The target is a bacterial peptidase M28 domain-containing protein, possibly just one domain of it: MISHIHKIVSEVSIERLKNYIKSVEGLRHGWENYDALEEKAGFIEETLRSFNLKVGNQDVPFHGRTYRNIIATTEGIDKEKDWILLGAHYDAAWGSPGADDNASGVAVLLEAANILSKKKFNRTIQFVAFTLEEPQPQTINFLIGSDHFAREAKKQRNKYKAVFILESVGYTDNTERSQVVPIFVRIPVPKKGNFLGVIANRRSKAIMDTFYHLANEYIPELIVVPYKVPLSGRIIPETRFSDHASFWNCGYPALMLTDTAMFRNPHYHTYHDKSETLDFTFIVNVTKAVVSVILKLSSDHTDG

We start from this 78-residue minibinder: MSLREKFIEILKFNDNEDVEDRYDKLIEFAKDIDPFDAMVALNEISDRATLKERLALNLAYAYLKRKMIKLREEAERR

Structure prediction before any mutation:
């Protein structure tokens, strides 16, 4: 029998995902390729507006230029319930077209927003494209956009039930031993690079467990590997290399959803990180899993 | 020798070297370089990386990001 959630996620379109990735892909490092990054911001903003969402910009100043986080919101019926955020950075590393890192994350964000915009929820849902996740010249900081966002959210006393951060979600490799695991990771990890990693700190463990169980229930073809990092990842810094860390620093429950990037994708941060290297079936399944989980967390019956 | 050429020279393996030895040389070379400049140089050479070189490059990139975190923490304590 096809459930209500299965019917909704069947709307996920591989063709729309391919088109979103193609539109976002290209050199777009924040400092080196400022104009190109601004063009991609314009595409993301216009696309989110085309879903009839309320879209705003959060200015992020850096070295005399203005960058922007793009925020699309579907306002919940119950203003008192904690919010859900789905986010992805849209800039790319120096010299990379950034198809996996992170046009793949942006594409999942856009398709999830497209599908979810057609529904009313009890909880407010934000869809956020973050600027300046990647390192920039003349600073010791990275995650500049998400740090700006998370600190402002804390200042405004926003409360998040869950923050889902998409960080490279498009690359798989089914060959033996294609998955690298850092020496200090002490859990069983598949040796094939064909799974979605779900990384949590202690505060985020409950949401990680919920994601794992719901993804397995609704999208069993997606292999999900949950990992709770000790000490908020301070002894395994690689687990803090994306925008979820900005939310952890502000005390918010946040997950990194990732194909594990540098530990799997040989094109990571190179000019070879192009859309033709991506596994679009995997991207479709990640999109379906994310939409399924958000639907369940935001349903009218979740208060018990 | 350009920064790129220096990293290429460090990355060359022989049968008697392992990934950890190569990683140590990379971080010793990179310790006095601006982390962003080093990341750019690593990016420029990574397209030709073998599996062994890929592991060393990924560890070196992680080192540079850890170095940025450490430098930020030191600045905040002042």
């Amino acid at each position: 029998m096809i459930s209500h959630i299965h019917k909704i996620v069947s709307e996920v379109s591989i063709e729309r995902l391919k088109n979103y990735i193609k539109s976002v892909e290209g050199l777009r490092h924040g400092w080196e390729n400022y104009d190109a990054l601004e063009e991609k911001a314009g595409f993301i903003e216009e696309t989110l507006r085309s879903f009839n969402l309320k879209v705003g910009n959060q200015d992020v100043p850096f070295h005399g230029r203005t960058y922007r986080n793009i925020i699309a919101t579907t306002e919940g019926i119950d203003k008192e319930k904690d919010w859900i955020l789905l986010g992805a950075h849209y800039d790319a590393a120096w010299g990379s077209p950034g198809a996996d890192d992170n046009a793949s994350g942006v594409a999942v964000l856009l398709e999830a927003a497209n599908i979810l915009s057609k529904k009313k929820f009890n909880r407010t849902i934000q869809f956020v494209a973050f600027t300046l996740e990647e390192p920039q010249p003349q600073t010791i900081n990275f995650l500049i956009g998400s740090d700006h966002f998370a600190r402002e959210a804390k200042k405004q006393r926003n409360k998040y039930k869950a923050v889902f951060i998409l960080e490279s979600v498009g690359y798989t490799d089914n060959t033996e031993r294609s998955q690298v695991v850092p020496i200090f990771v002490r859990i069983p990890v598949p040796k094939k690079g064909n799974f979605l990693g779900v990384i949590a700190n202690r505060r985020s463990k409950a949401i990680m467990d919920t994601f794992y169980h719901l993804a397995n229930e609704y999208i069993p073809e997606l292999i999900v590997v949950p990992y709770k990092v000790p000490l908020s990842g301070r002894i395994i810094p690689e687990t803090r290399f994306s925008d979820h860390a900005s939310f952890w620093n502000c005390g918010y429950p946040a997950l990194m959803l990732t194909d594990t990037a540098m530990f799997r994708n040989p094109h990571y941060h190179t000019y070879h990180d192009k859309s033709e290297t991506l596994d679009f079936t995997f991207i479709v399944n990640v999109t379906k899993a994310v939409v399924s989980v958000i639907l369940k967390l935001s349903s009218d019956h979740t208060d018990g | 020798m350009s920064l790129r050429e220096k990293f290429i020279e460090i990355l060359k393996f022989n049968d008697n070297e392992d990934v950890e030895d190569r990683y140590d040389k990379l971080i010793e070379f990179a310790k006095d370089i601006d982390p962003f400049d080093a990341m750019v140089a690593l990016n420029e050479i990574s397209d030709r990386a073998t599996l062994k070189e890929r592991l060393a490059l990924n560890l070196a990139y992680a080192y540079l990001k850890r170095k940025m975190i450490k430098l930020r923490e030191e600045a905040e304590r002042r």

Every structure and binding outcome here is a computed prediction, not a measurement.

Our first mutant, p.Arg66Leu + p.Met68Val + p.Leu71Phe, shows a large loss of predicted affinity compared with the template, meaning the best binder so far. In the template, Arg66 forms a salt bridge with target Glu238, while Met68 and Leu71 rest against target Ile140. The mutant cannot be placed reliably, but plausibly suffers from losing that charge pair and reshaping the hydrophobic patch. We keep the template whenever a mutant loses.

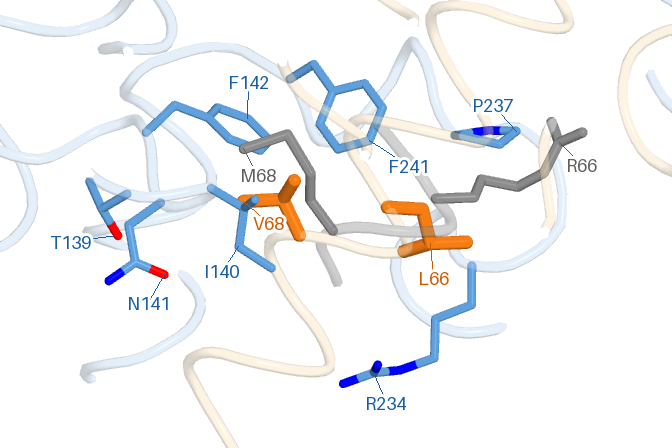
Here are p.Met68Val + p.Arg66Leu near target Ile140, Phe142 and Pro237, with old side chains gray, new ones orange and target residues blue. The close-ups each come from a single predicted structure, whose polar contacts are dashed; only those that persist from model to model count as bonds in the text.

Relative to the template, p.Ser46Lys + p.Arg72Ile makes the modelled interaction weaker. Binder Ser46 only grazes target Thr270, but binder Arg72 hydrogen-bonds to target Asn141 and pairs with target Asp147. Isoleucine's side chain can do neither, a possible cause, though we have no dependable pose to check.

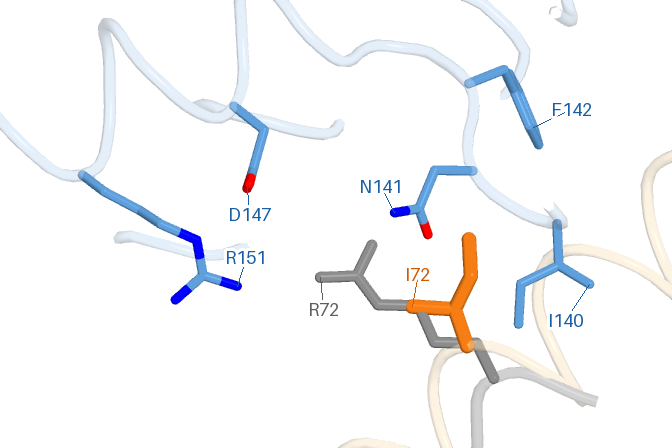
This is p.Arg72Ile beside target Ile140, Asn141 and Asp147.

In the prediction, p.Met39Phe + p.Ala62Ser + p.Lys65Gly appears to compromise binding. The template's Met39 touches target Pro135, its Ala62 touches target Phe241, and its Lys65 reaches both. The new arrangement is uncertain, but glycine removes lysine's long packing surface and tends to loosen a helix.

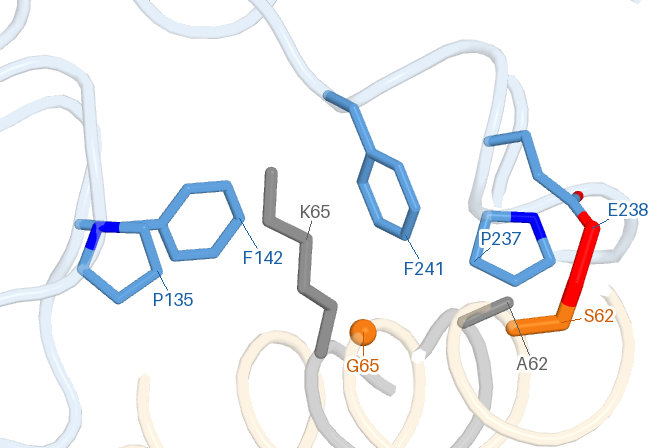
We see p.Ala62Ser + p.Lys65Gly among target Pro135, Phe142 and Phe241.

For p.Asp47Val + p.Arg66Asp, the computed effect is strongly unfavorable for binding. Asp47, in a binder loop, hydrogen-bonds to target Tyr271, which valine's side chain cannot do. Aspartate at binder position 66 would face target Glu238 with a like charge. No convincing complex emerges, so repulsion remains an inference.

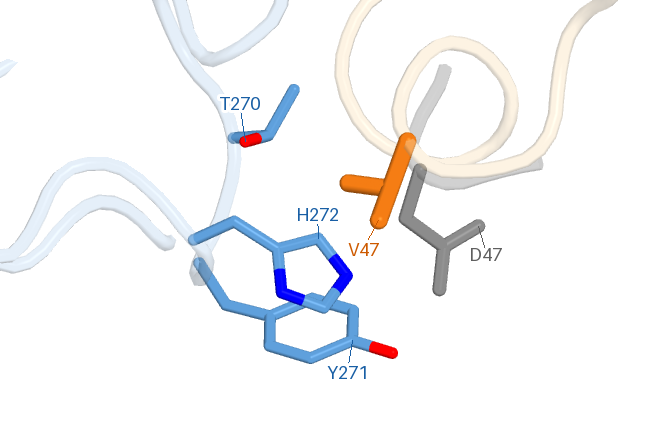
Laid onto the template's pose, p.Asp47Val appears with target Thr270, Tyr271 and His272.

What p.Arg4Glu + p.Asn43Leu does, basically, is boost predicted binding. On the binder's third helix, Asn43 hydrogen-bonds to the backbone of target Trp94 and His269; leucine instead packs against those residues. A nonpolar side chain may suit their rings better, and it costs less to pull out of water. Binder Glu44 also gains a hydrogen bond to target Trp94, while binder Tyr61 loses one to target His269. Binder position 4 makes no lasting contact, so leucine is the likelier contributor, although we cannot separate the two. This mutant becomes the template.

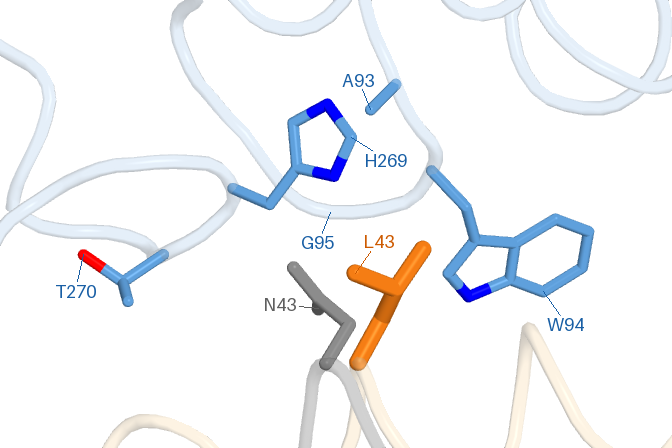
Here is p.Asn43Leu with target Trp94 and His269.

With p.Asn58Asp + p.Arg66Gln + p.Arg72Glu, affinity is expected to fall sharply. The template's Asn58 lies against target Met262 and Tyr268, and its Arg72 now hydrogen-bonds to the backbone of target Phe142. The mutant finds no clear pose. All three mutations make the binder's fourth helix more negative, probably a poor match for target Glu238 and Asp147.

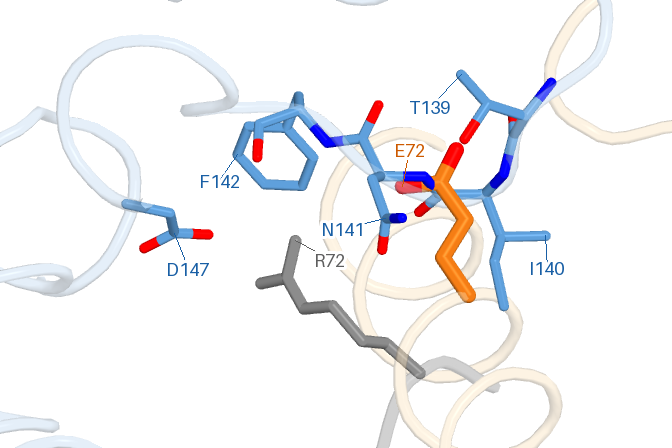
On the template's pose, p.Arg72Glu is drawn with target Asn141, Phe142 and Asp147.

Compared with the template, the binder carrying p.Leu51Lys + p.Leu55Met shows a loss of predicted affinity. Binder Leu51 brushes target Pro266, and lysine adds only a faint touch on target Asp173. Binder Met55 just reaches target Val180 and Met262, where leucine had no steady contact. These marginal changes do not explain the loss.

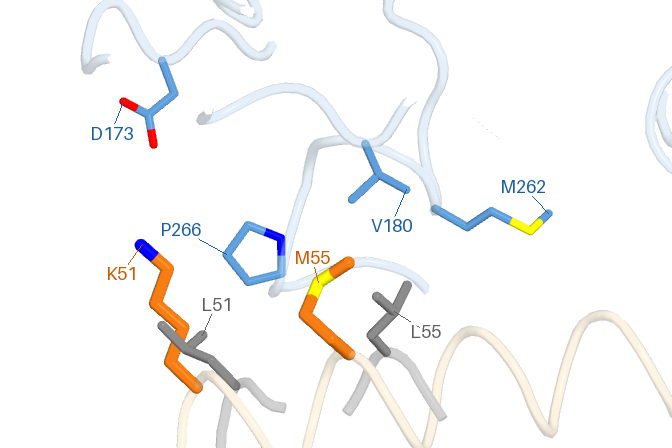
We see p.Leu51Lys + p.Leu55Met with target Asp173, Val180, Met262 and Pro266.

Relative to the template, p.Glu44Arg + p.Asn58Arg + p.Arg66Asn makes the modelled interaction much weaker. Binder Arg58 actually adds hydrogen bonds to the backbone of target Met262 and Asn265. However, binder position 44 loses its hydrogen bond to target Trp94, and binder Asn66 keeps only target Pro237, giving up Phe241 and the Glu238 salt bridge. The new bonds apparently cannot make up for those losses.

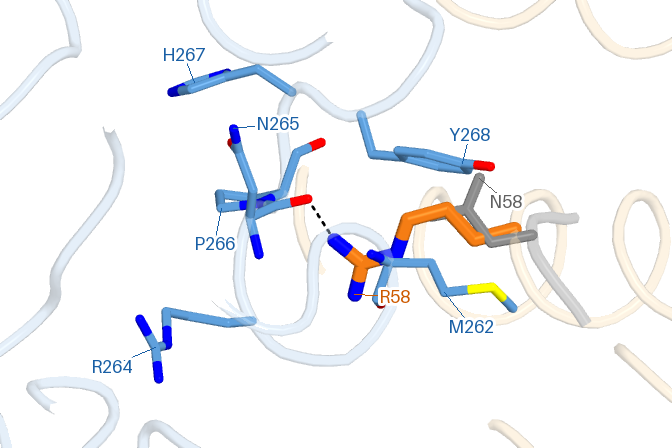
This is p.Asn58Arg beside target Met262, Asn265 and Tyr268.

By the calculation, p.Asn58Gln + p.Lys65Ala appears to compromise binding severely. The template's Lys65 lies against target Phe142 and Phe241, and alanine is probably too short to replace it. Glutamine at binder position 58 may also fit less well beside target Met262. Without a trustworthy structure, both explanations stay tentative.

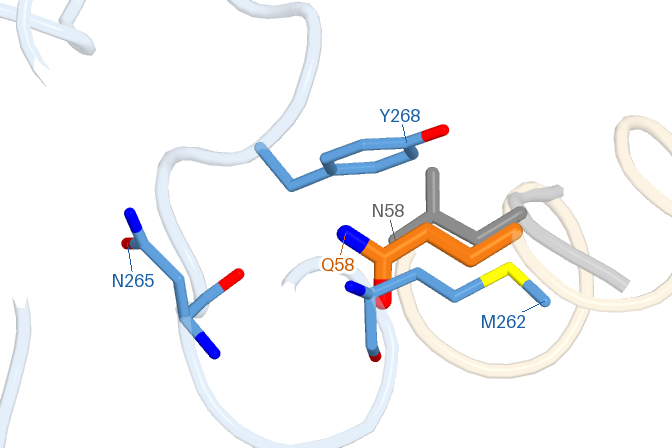
Overlaid on the template's pose, p.Asn58Gln is shown with target Met262, Asn265 and Tyr268.

For p.Arg54Asp + p.Arg66Ile + p.Arg72Lys, the predicted effect on binding is very unfavorable. Binder Arg54 donates a hydrogen bond to the backbone of target Pro266, which aspartate cannot supply, and binder Ile66 cannot pair with target Glu238. Lysine at least preserves the charge at binder position 72. We are reasoning from the old contacts, because the mutant's placement is unresolved.

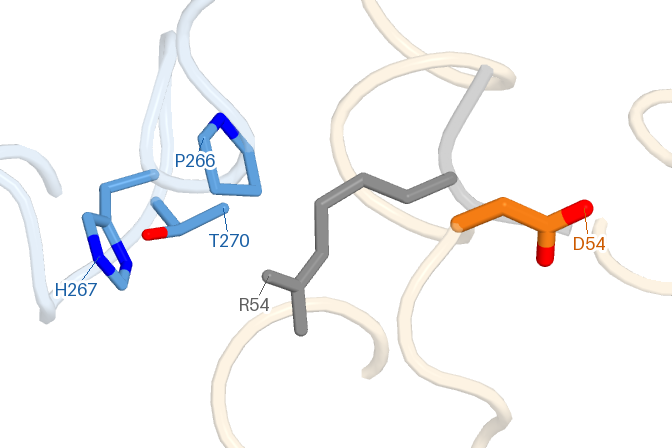
Set onto the template's pose, p.Arg54Asp appears with target Pro266, His267 and Thr270.

What p.Ile8Leu + p.Leu55Met + p.Ala75Glu does is boost computed binding. Binder Glu75 packs against target Ile140, where alanine made no steady contact. Binder Met55 again skims target Val180 and Met262, and binder Leu59 now settles against that same methionine. Binder position 8 stays out of contact. Broader packing along the fourth helix may explain the gain, though no mutation earns the credit alone. All three go into the template.

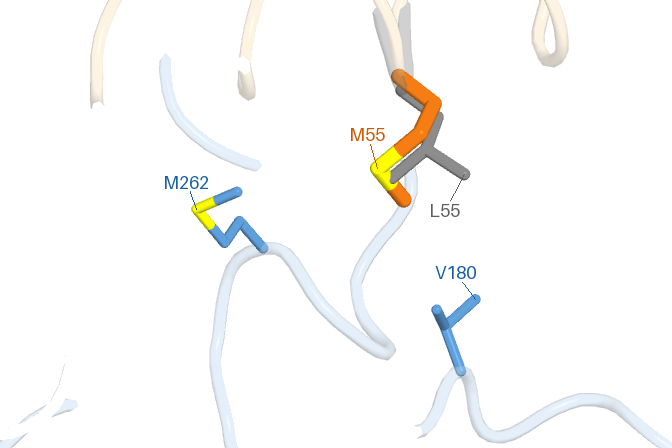
Here is p.Leu55Met with target Val180 and Met262.

With p.Phe13Glu + p.Leu51Lys + p.Arg72Gln, affinity is expected to decrease. Binder position 51 loses its packing on target Pro266. Binder Gln72 hydrogen-bonds to the backbone of target Ile140 but gives up target Asn141, and binder Glu44 loses its hydrogen bond to target Trp94. Binder position 13 has no stable target contact, so any effect there is presumably indirect, perhaps through the fold.

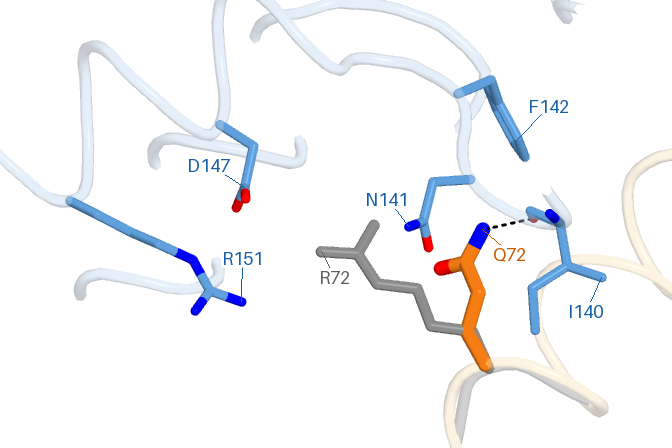
We see p.Arg72Gln with target Ile140, Asn141 and Arg151.

Compared with the template, the binder carrying p.Leu51Lys + p.Tyr61Arg + p.Arg72Gln shows a large loss of predicted affinity. It has no well-defined pose. Two mutations are shared with the previous, milder loss, which casts suspicion on binder position 61. There, tyrosine packs against target His269, and a flexible, charged arginine may be a poor substitute for its ring.

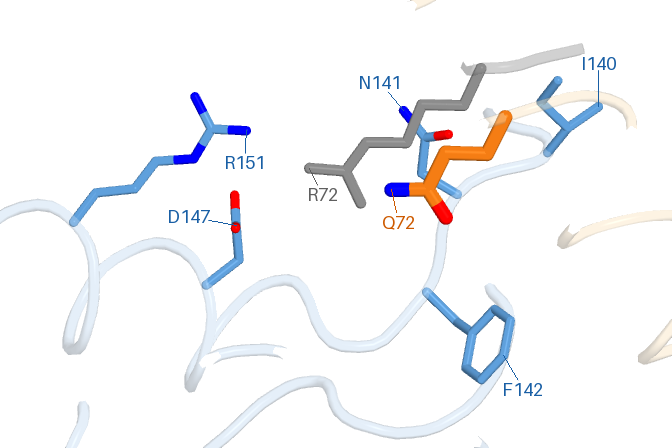
This view shows p.Arg72Gln among target Ile140, Asn141 and Asp147.

Relative to the template, p.Asp18Ser + p.Leu51Lys makes the modelled interaction far weaker. Yet binder Lys51 keeps the packing on target Pro266 and gains a salt bridge with target Asp173. Binder position 18, in a loop, makes no steady contact, and binder Leu59 slips off target Met262. The contacts do not account for so large a drop.

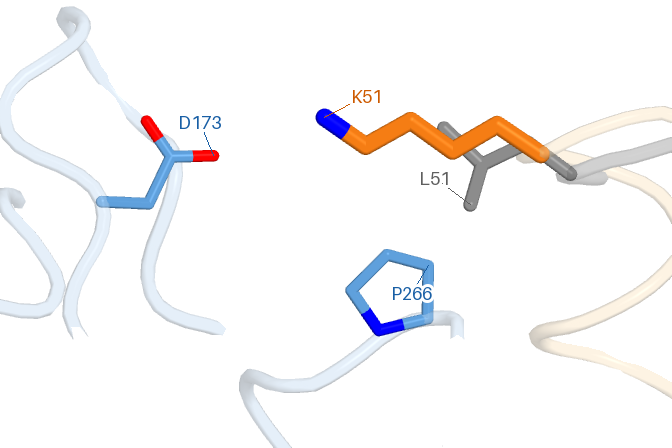
Here is p.Leu51Lys with target Asp173 and Pro266.

The best design overall therefore carries p.Arg4Glu + p.Ile8Leu + p.Asn43Leu + p.Leu55Met + p.Ala75Glu. Its interface is confidently modelled, and it is predicted to bind far better than the starting design.

Its sequence is: MSLEEKFLEILKFNDNEDVEDRYDKLIEFAKDIDPFDAMVALLEISDRATLKERMALNLAYAYLKRKMIKLREEEERR

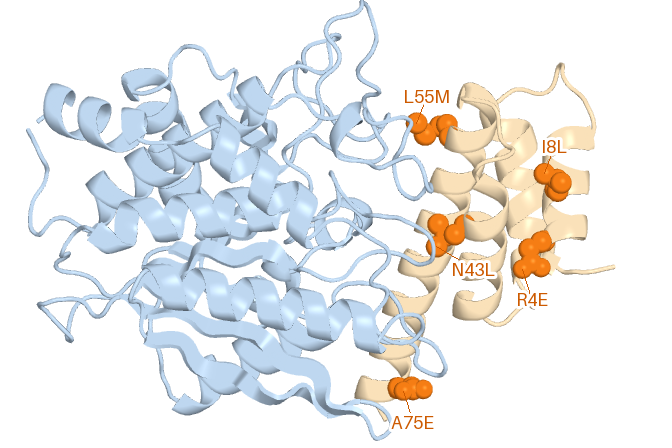
The whole final complex is shown with the target pale blue, the binder pale orange and side chains that differ from the start as orange spheres.

So what does this target want? On the binder's third helix, the predictions favor hydrophobic side chains, Phe36, Met39, Val40 and Leu43, over the surface formed by target Trp94, Pro135 and His269, with binder Glu44 adding a hydrogen bond.

On the fourth helix, they favor Arg54 bonding to the backbone of target Pro266, a compact Asn58 at target Met262, an aromatic Tyr61 at target His269, and a long Lys65 across target Phe142 and Phe241. They also favor binder Arg66 opposite target Glu238, binder Arg72 at target Asn141, and packing around target Ile140 from binder Met68, Leu71 and Glu75.

The predictions argue against replacing binder Arg66 or Asn58, since every mutant that does so falls far behind. They also disfavor shortening binder Lys65, replacing binder Arg72, or putting lysine at binder position 51, even when it gains a salt bridge. Because the mutations always come in groups, these are recurring patterns, and no single effect is isolated.